# Shaping a minibinder against an ArsR family regulator

The target was a DNA-binding transcriptional regulator of the ArsR family from Clostridiales Family XVII Incertae Sedis, or possibly one domain of it. Its site spanned helices, strands and loops, mixing small hydrophobic patches with polar and charged side chains.

Target sequence: MAEKTTETYALWADFWQALSHPIRLRVLETLRQHGELNVGQLVDRVGIGQGHLSNHLACLKNCGLVTTEAQGRYVYYRMADDRVPALLDLGEAIFSDHWAGVATCAVVSRPAVPNRE

Starting minibinder, 92 residues: SEQNDAEFAELHRTMNELEREMREFARENPDLREELGLFWQELNIVDALFQYAQIDDDDDDDEDERRFIRQIRRLLRELRRELRELRREARQ

Predicted complex (target, then binder):
């Protein structure tokens, strides 16, 4: 098997970064529970404004975690493939075993503060 | 209207097909990433137009909807032409 390059690792890390936002995790969990939802339904269930949610939905779509289909004038979102819910389940299981370590890891639990170097 | 809704959905399906084709082409042609970056940005603009069209309540102006549909169709035709051109240049 070919070894991964530095560029490949960077792109792979960027993919994982699509999952590293509470709103995007809530969107994915909401879609897992309800199947297909349009933007208005997601706004109602996630509880943030449509303009803010739009950026997160674009990120999830571009990174291959959700797909879209229009029904009439409404665009419906769903998880892109059956492996996405399984990925979330495995991640949640590991997180549940190690939540204290996650909460205290300065690199992971707190994104870069604008005034820090 | 029902006719506008049907056309909206058809154009969205066309955007999804174009996106899939672009992703396949990009996977096969890593040397063309800069050219595909511009294509991708244009696809994101079309995607945003679909999302923007959903912001209106039930206060429908058929002519406004027809204008959106015409704009989206024009952009998708341009994008499809651009992808075909890139495929022709990359063909072995």
């Amino acid at each position: 098997m070919a070894e991964k390059t530095t560029e490949t690792y960077a792109l792979w890390a960027d993919f994982w970064q699509a999952l590293s936002h509470p709103i995007r995790l809530r969107v994915l969990e909401t879609l897992r529970q309800h199947g297909e939802l349009n933007v208005g339904q997601l706004v109602d269930r996630v509880g943030i404004g449509q303009g803010h949610l739009s950026n997160h939905l674009a990120c999830l779509k571009n990174c291959g975690l959700v797909t879209t289909e229009a029904q009439g004038r409404y665009v419906y979102y769903r998880m892109a493939d059956d492996r996405v819910p399984a990925l979330l389940d495995l991640g949640e299981a590991i997180f549940s075993d190690h939540w204290a370590g996650v909460a205290t890891c300065a690199v992971v639990s707190r994104p870069a503060v604008p005034n820090r170097e | 209207s029902e006719q506008n809704d049907a056309e909206f959905a058809e154009l969205h399906r066309t955007m999804n097909e174009l996106e899939r084709e672009m992703r396949e082409f990009a996977r096969e042609n890593p040397d063309l990433r800069e050219e595909l970056g511009l294509f991708w940005q244009e696809l994101n603009i079309v995607d945003a137009l679909f999302q923007y069209a959903q912001i209106d309540d039930d206060d429908d102006d058929d002519e406004d909807e027809r204008r959106f549909i015409r704009q989206i169709r024009r952009l998708l035709r341009e994008l499809r032409r651009e992808l075909r051109e890139l495929r022709r240049e990359a063909r072995q």

Nothing here was measured; structures and binding effects alike were computational predictions.

## Step 1: Trp40Gln and Glu65Asp

Within the binder, Trp40Gln and Glu65Asp increased predicted affinity. In helix 2, Trp40 had rested against target Asn62, whereas Gln40 hydrogen-bonded to it, plausibly a better match for an amide. In helix 3, Asp65 preserved the salt bridge to target Arg73. Although binder Asp5 lost its own bridge to that arginine, this variant became the current lead.

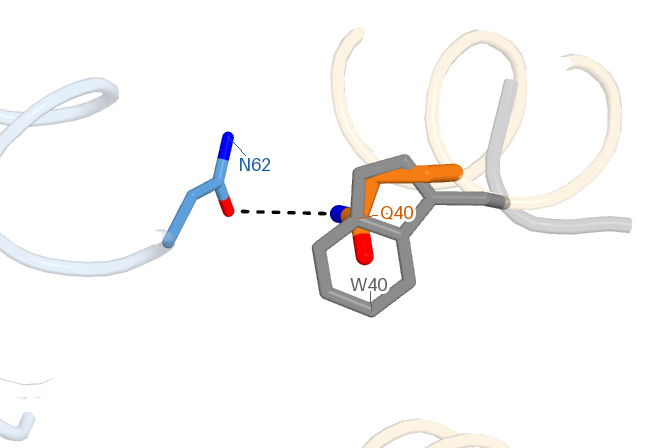
Trp40Gln beside target Asn62, with the old side chain gray, the new one orange and target residues blue. Dashes in these pictures mark polar contacts in a single prediction; the text goes by what most predictions agree on, which may be fewer bonds.

## Step 2: His12Phe, Gln54Gly and Glu89Lys

The His12Phe, Gln54Gly and Glu89Lys variant was predicted to bind less strongly than the current lead and was dropped. It could not be placed reliably. Binder His12 had covered target Thr68 through Ala70 and Val75, while Glu89 had no steady contact. Glycine removed the Gln54 side chain that had lain against target Val39, Tyr74 and Val75, one possible cause.

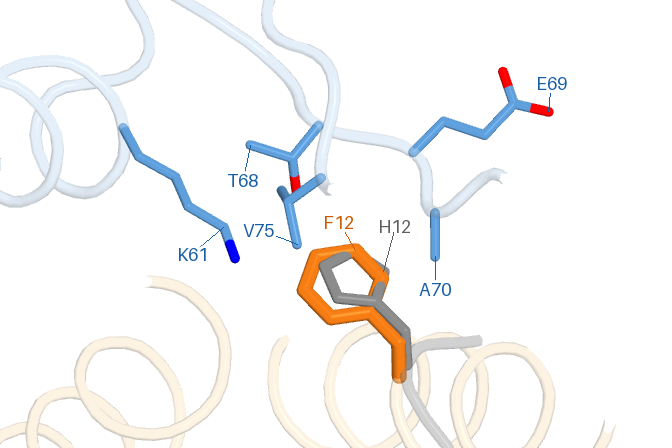
His12Phe near target Thr68, Glu69, Ala70 and Val75.

## Step 3: Asn16Tyr, Asn44Asp, Asp47Glu and Gln51Asn

With Asn16Tyr, Asn44Asp, Asp47Glu and Gln51Asn, affinity was expected to rise. In helix 2, the shorter Asn51 kept hydrogen bonds to target Ser54 and Tyr77 and now packed against Val39. Binder Asp44 retained the bond to target Asn62 and added contact with Ala58. Against these gains, Tyr16 gave up a bond to the target's Thr68 backbone, and Glu47 a salt bridge to target Lys61. All four were carried forward, with their separate contributions unresolved.

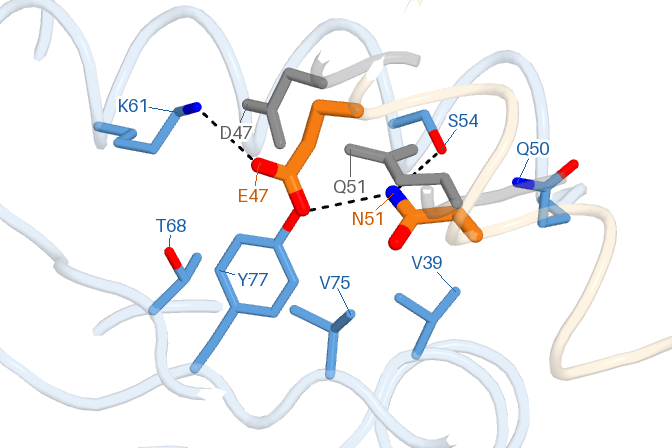
Gln51Asn and Asp47Glu among target Val39, Ser54, Lys61 and Tyr77.

## Step 4: Asp5Gly, Asp44Glu and Asn51His

Asp5Gly, Asp44Glu and Asn51His greatly decreased predicted affinity and were discarded. No dependable binding arrangement emerged. Glycine removed a helix 1 side chain that had touched target Gly72 and Arg73, while larger residues at binder positions 44 and 51 may have disturbed helix 2's hydrogen bonds.

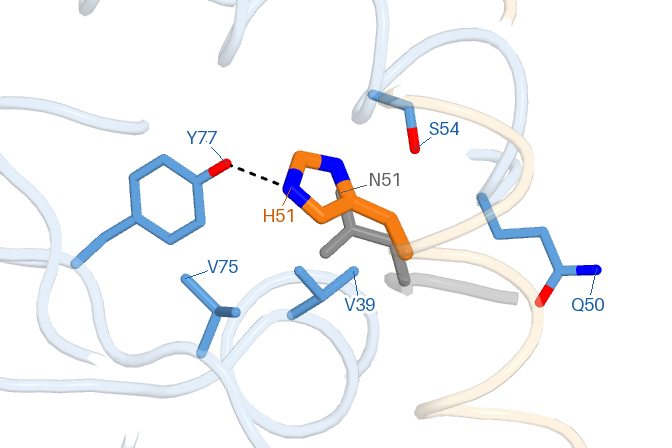
Asn51His near target Val39, Ser54 and Tyr77.

## Step 5: His12Phe, Tyr16Gln and Asp31Gly

The His12Phe, Tyr16Gln and Asp31Gly variant was computed to bind more strongly and became the current lead. In helix 1, Phe12 packed against target Thr68 as well as Ala70 and Val75, a patch suited to a nonpolar ring. Gln16 hydrogen-bonded to the backbone and side chain of target Thr68, which tyrosine had only grazed. Binder loop position 31 stayed off the interface. In hindsight, phenylalanine was probably not the problem in step 2.

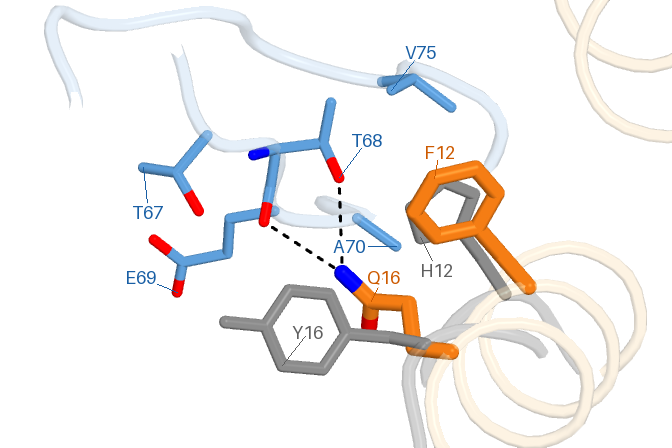
His12Phe and Tyr16Gln beside target Thr68, Ala70 and Val75.

## Step 6: Asn51His and Asp65Ile

With Asn51His and Asp65Ile, expected affinity fell sharply, so the current lead stayed. His51 still bonded to target Ser54 and Tyr77, but binder Ile55 lost contact with target Val39, and binder Arg33 its salt bridge to target Glu7. Uncharged Ile65 could not pair with target Arg73. Both added bulk and lost charge may have mattered.

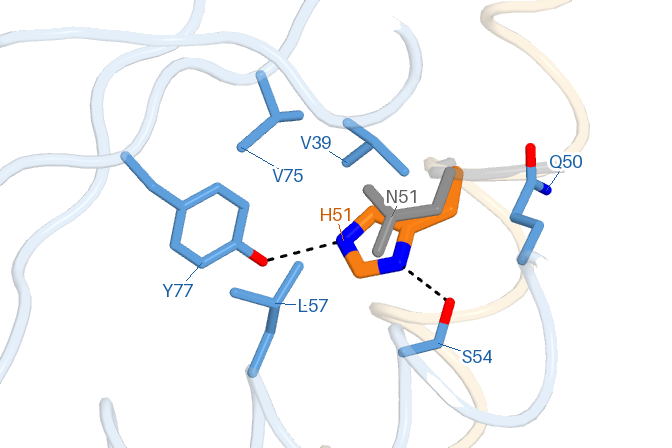
Asn51His among target Val39, Ser54, Leu57 and Tyr77.

## Step 7: Asp5Leu and Asp44Asn

Asp5Leu and Asp44Asn greatly reduced modelled affinity, and neither was kept. The binder's placement became uncertain. Asp5 had formed a salt bridge with target Arg73, and Asp44 a hydrogen bond with target Asn62. Removing negative charge near the site's basic residues was a plausible cost.

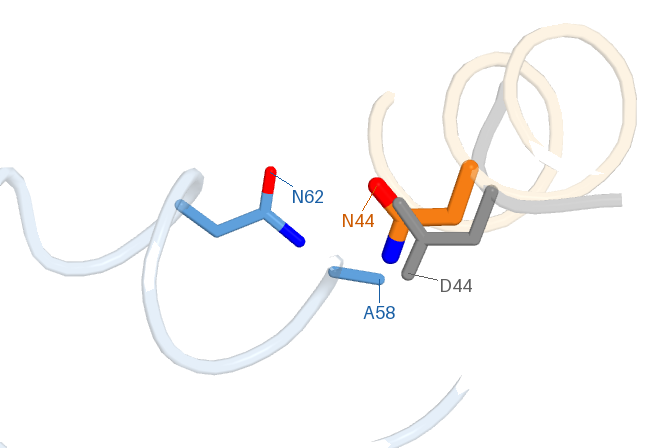
Asp44Asn beside target Ala58 and Asn62.

## Step 8: Phe12Met, Phe50Met, Ala53Asp and Ile55Met

The Phe12Met, Phe50Met, Ala53Asp and Ile55Met variant was predicted to bind far less strongly and was set aside. Its contacts could not be assigned with confidence. Flexible methionines replaced rings near target Val75 and a branched side chain against target Val39 and Gln50, perhaps loosening the fit. Binder Ala53 had bonded to target Arg73 through its backbone, which required no acidic side chain.

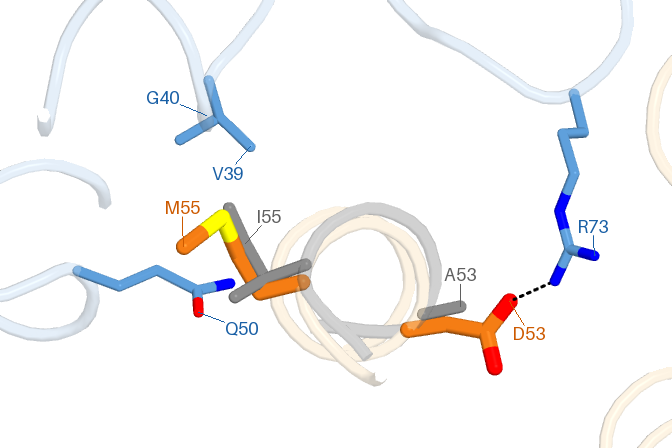
Ile55Met and Ala53Asp near target Val39, Gln50 and Arg73.

## Step 9: Leu32Met and Asn51Glu

Given Leu32Met and Asn51Glu, affinity was expected to drop steeply, and the pair was rejected. Binder loop position 32 made no lasting contact either way. Glu51 retained bonds to target Ser54 and Tyr77, but helix 1 lost its packing on target Gly72, and binder Gln54 on target Val39. The longer, charged side chain may have shifted the binder.

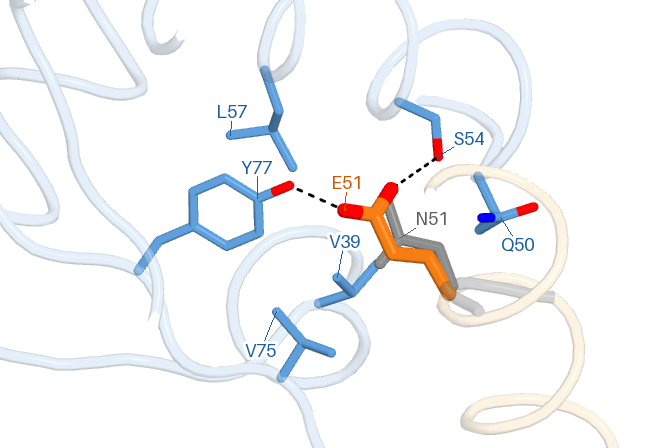
Asn51Glu beside target Val39, Ser54 and Tyr77.

## Step 10: Asp44Leu and Phe50Leu

Asp44Leu and Phe50Leu, both in helix 2, severely lowered predicted affinity and were dropped. No trustworthy complex resulted. Leucine's side chain could not reproduce Asp44's hydrogen bond to target Asn62, a likely penalty, although Phe50 may have contributed more than its light touch on target Val75 suggested.

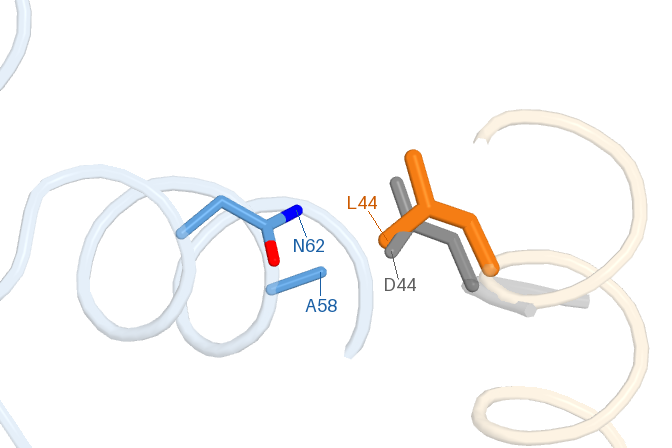
Asp44Leu near target Ala58 and Asn62.

## Step 11: Arg23Tyr and Asp44Trp

The Arg23Tyr and Asp44Trp variant was computed to bind much more weakly than the current lead, which stood. Trp44 still touched target Ala58 and bonded to Asn62. However, Tyr23 in helix 1 lost arginine's bond to that asparagine, and binder Gln40 also disengaged from it. The bulky indole may have crowded this polar cluster.

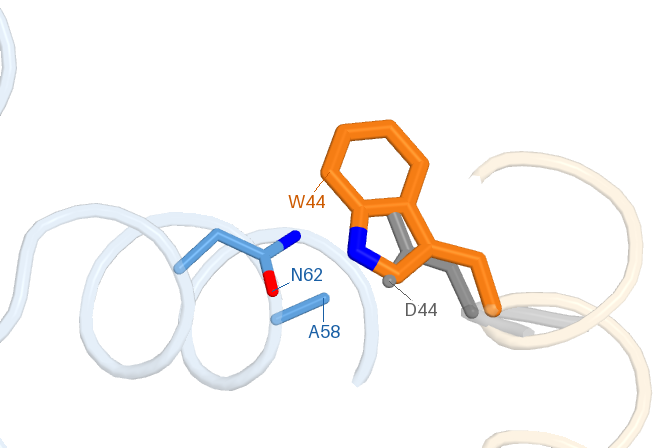
Asp44Trp beside target Ala58 and Asn62.

## Step 12: Arg23Gln, Asp44Asn, Gln54Gly and Ile55Leu

With Arg23Gln, Asp44Asn, Gln54Gly and Ile55Leu, expected affinity fell greatly, and the set was discarded. Asn44 and Leu55 kept their predecessors' contacts, but Gln23 no longer reached target Asn62. Gly54 lost the bond to the target's Val75 backbone and merely brushed its Arg73 and Tyr74. These losses offered the clearest explanation, though neutralizing Asp44 could also have contributed.

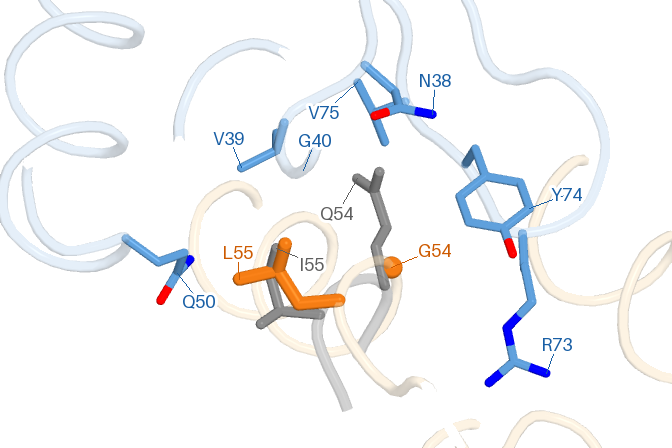
Gln54Gly and Ile55Leu among target Val39, Gln50, Tyr74 and Val75.

## Step 13: Asp5Glu and Gln54Glu

Asp5Glu and Gln54Glu sharply decreased modelled affinity and were not retained. Glu5 preserved the salt bridge to target Arg73 but left Gly72. Glu54 bonded to the target backbone at Val39 and Val75 and touched Asn38, yet stopped packing against either valine. The contacts alone hardly explained so large a fall; partly burying a charge may have been costly.

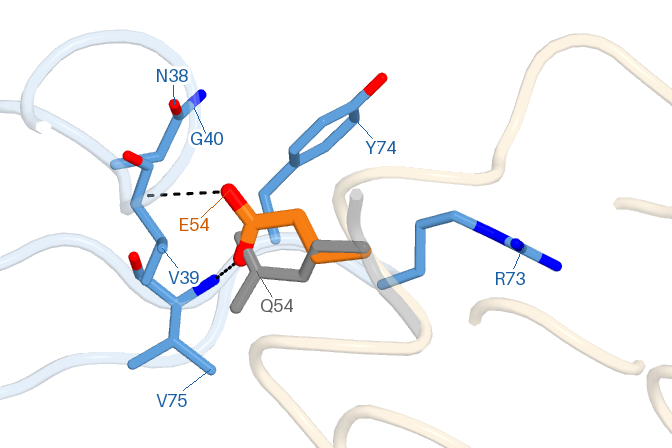
Gln54Glu near target Asn38, Val39, Tyr74 and Val75.

## Step 14: Ile55Leu and Glu82Lys

The Ile55Leu and Glu82Lys variant was predicted to bind more strongly and became the current lead. Leu55 packed against target Val39 and Gln50 as isoleucine had, position 82 in helix 3 had no steady partner, and binder Asp5 lost its salt bridge to target Arg73. The contacts did not explain the gain, though leucine's greater preference for helices might have helped.

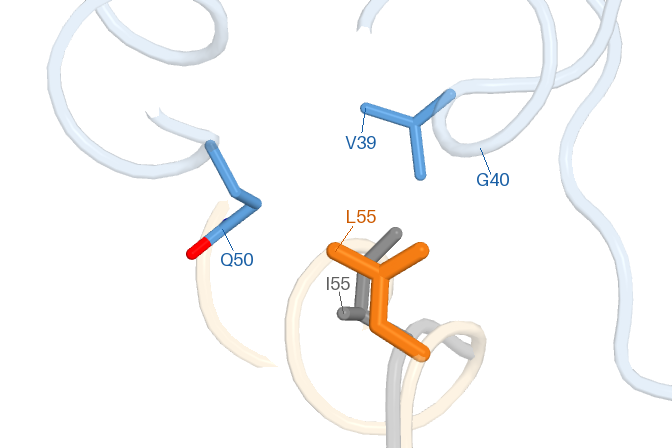
Ile55Leu beside target Val39, Gly40 and Gln50.

## Step 15: Phe8Trp, Ala53Lys and Leu55Val

With Phe8Trp, Ala53Lys and Leu55Val, affinity was expected to decrease, leaving the current lead unchanged. Trp8 still packed against target Arg73, and Val55 against target Val39 and Gln50. Lys53 lost the backbone bond to target Arg73 and brought a possibly repulsive charge near it, while binder Gln54 slipped off target Val39.

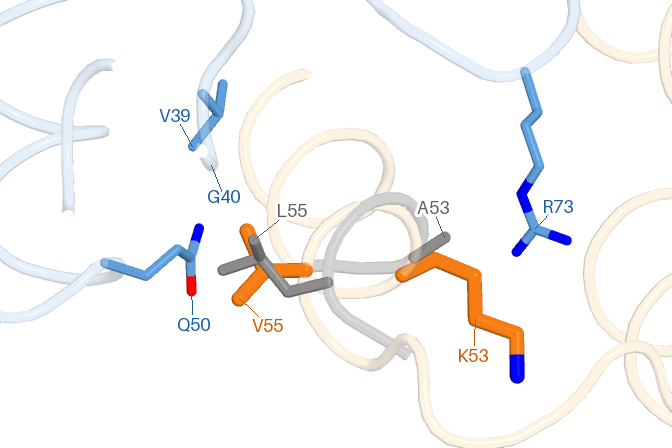
Leu55Val and Ala53Lys near target Val39, Gln50 and Arg73.

## Step 16: Asn51Trp and Gln54Tyr

Asn51Trp and Gln54Tyr greatly lowered predicted affinity and were rejected. The variant found no reliable position on the target. Large aromatics probably fitted poorly where the amides had bonded to target Ser54, Tyr77 and the Val75 backbone.

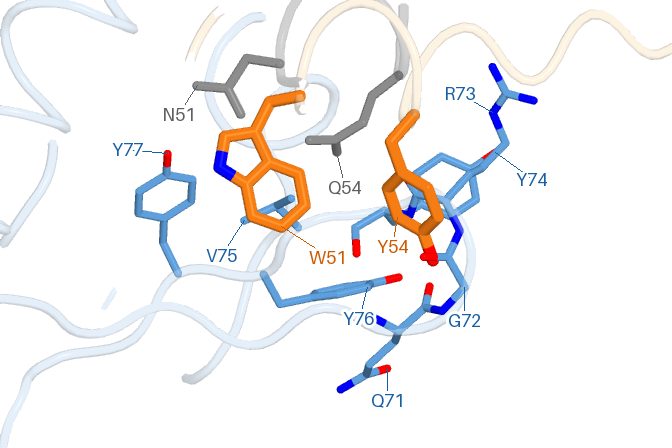
Gln54Tyr and Asn51Trp, laid onto the earlier design's pose, near target Arg73, Tyr74, Val75 and Tyr77.

## Step 17: Gln40His, Asn51Tyr and Gln54Ala

The Gln40His, Asn51Tyr and Gln54Ala variant was computed to bind far less strongly and was dropped. Tyr51 spread onto target Leu53 and Leu57 and bonded to the Gln50 backbone, but abandoned the bonds to target Ser54 and Tyr77. His40 lost the bond to target Asn62, and Ala54 the bond to target Val75. Broader packing apparently could not replace this polar network.

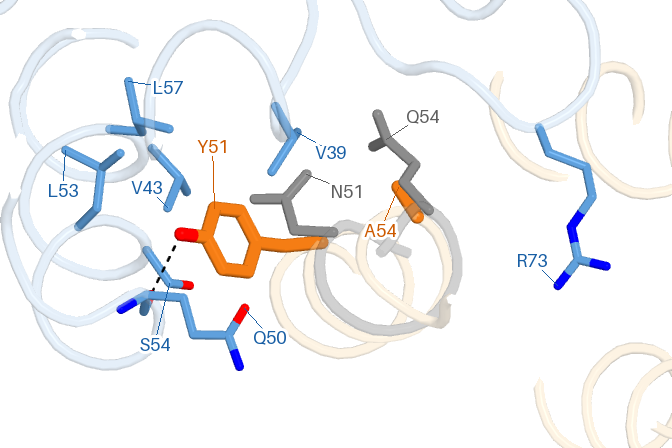
Asn51Tyr and Gln54Ala among target Val39, Gln50, Leu53, Ser54 and Leu57.

## The resulting design

The best design came from step 14 and was predicted to bind far better than the start. It carried His12Phe, Asn16Gln, Asp31Gly, Trp40Gln, Asn44Asp, Asp47Glu, Gln51Asn, Ile55Leu, Glu65Asp and Glu82Lys, and its interface was modelled with confidence.

Final sequence: SEQNDAEFAELFRTMQELEREMREFARENPGLREELGLFQQELDIVEALFNYAQLDDDDDDDEDDRRFIRQIRRLLRELRRKLRELRREARQ

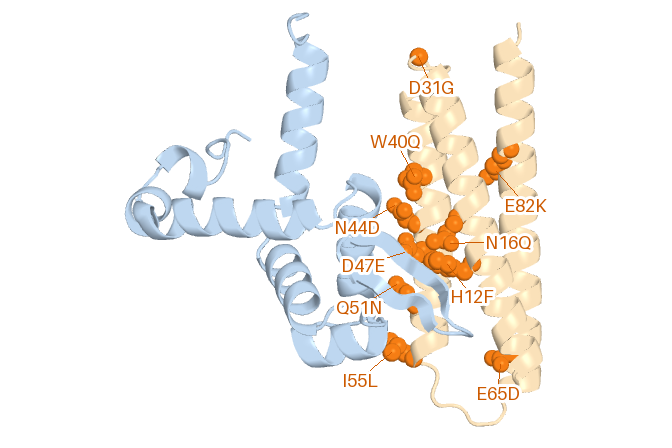
The whole final complex, with the target pale blue, the binder pale orange and side chains that differ from the start as orange spheres.

## What this target wanted

Because mutations came in groups, preferences at single positions remained inferences. On binder helix 2, the predictions favored compact Asn51 for target Ser54 and Tyr77, neutral Gln54 for the target's Val75 backbone, and aliphatic Leu55 against target Val39 and Gln50. Short, acidic Asp44 joined binder Gln40 and Arg23 around target Asn62.

On helix 1, they favored aromatic Phe12 over target Ala70 and Val75, with polar Gln16 reaching target Thr68. Acidic binder residues Glu19 and Asp65 complemented target Lys61 and Arg73.

The predictions disfavored variants that enlarged binder Asn51, replaced Asp44 or Gln54, put a charge at position 53, or removed the acid at position 5 or 65.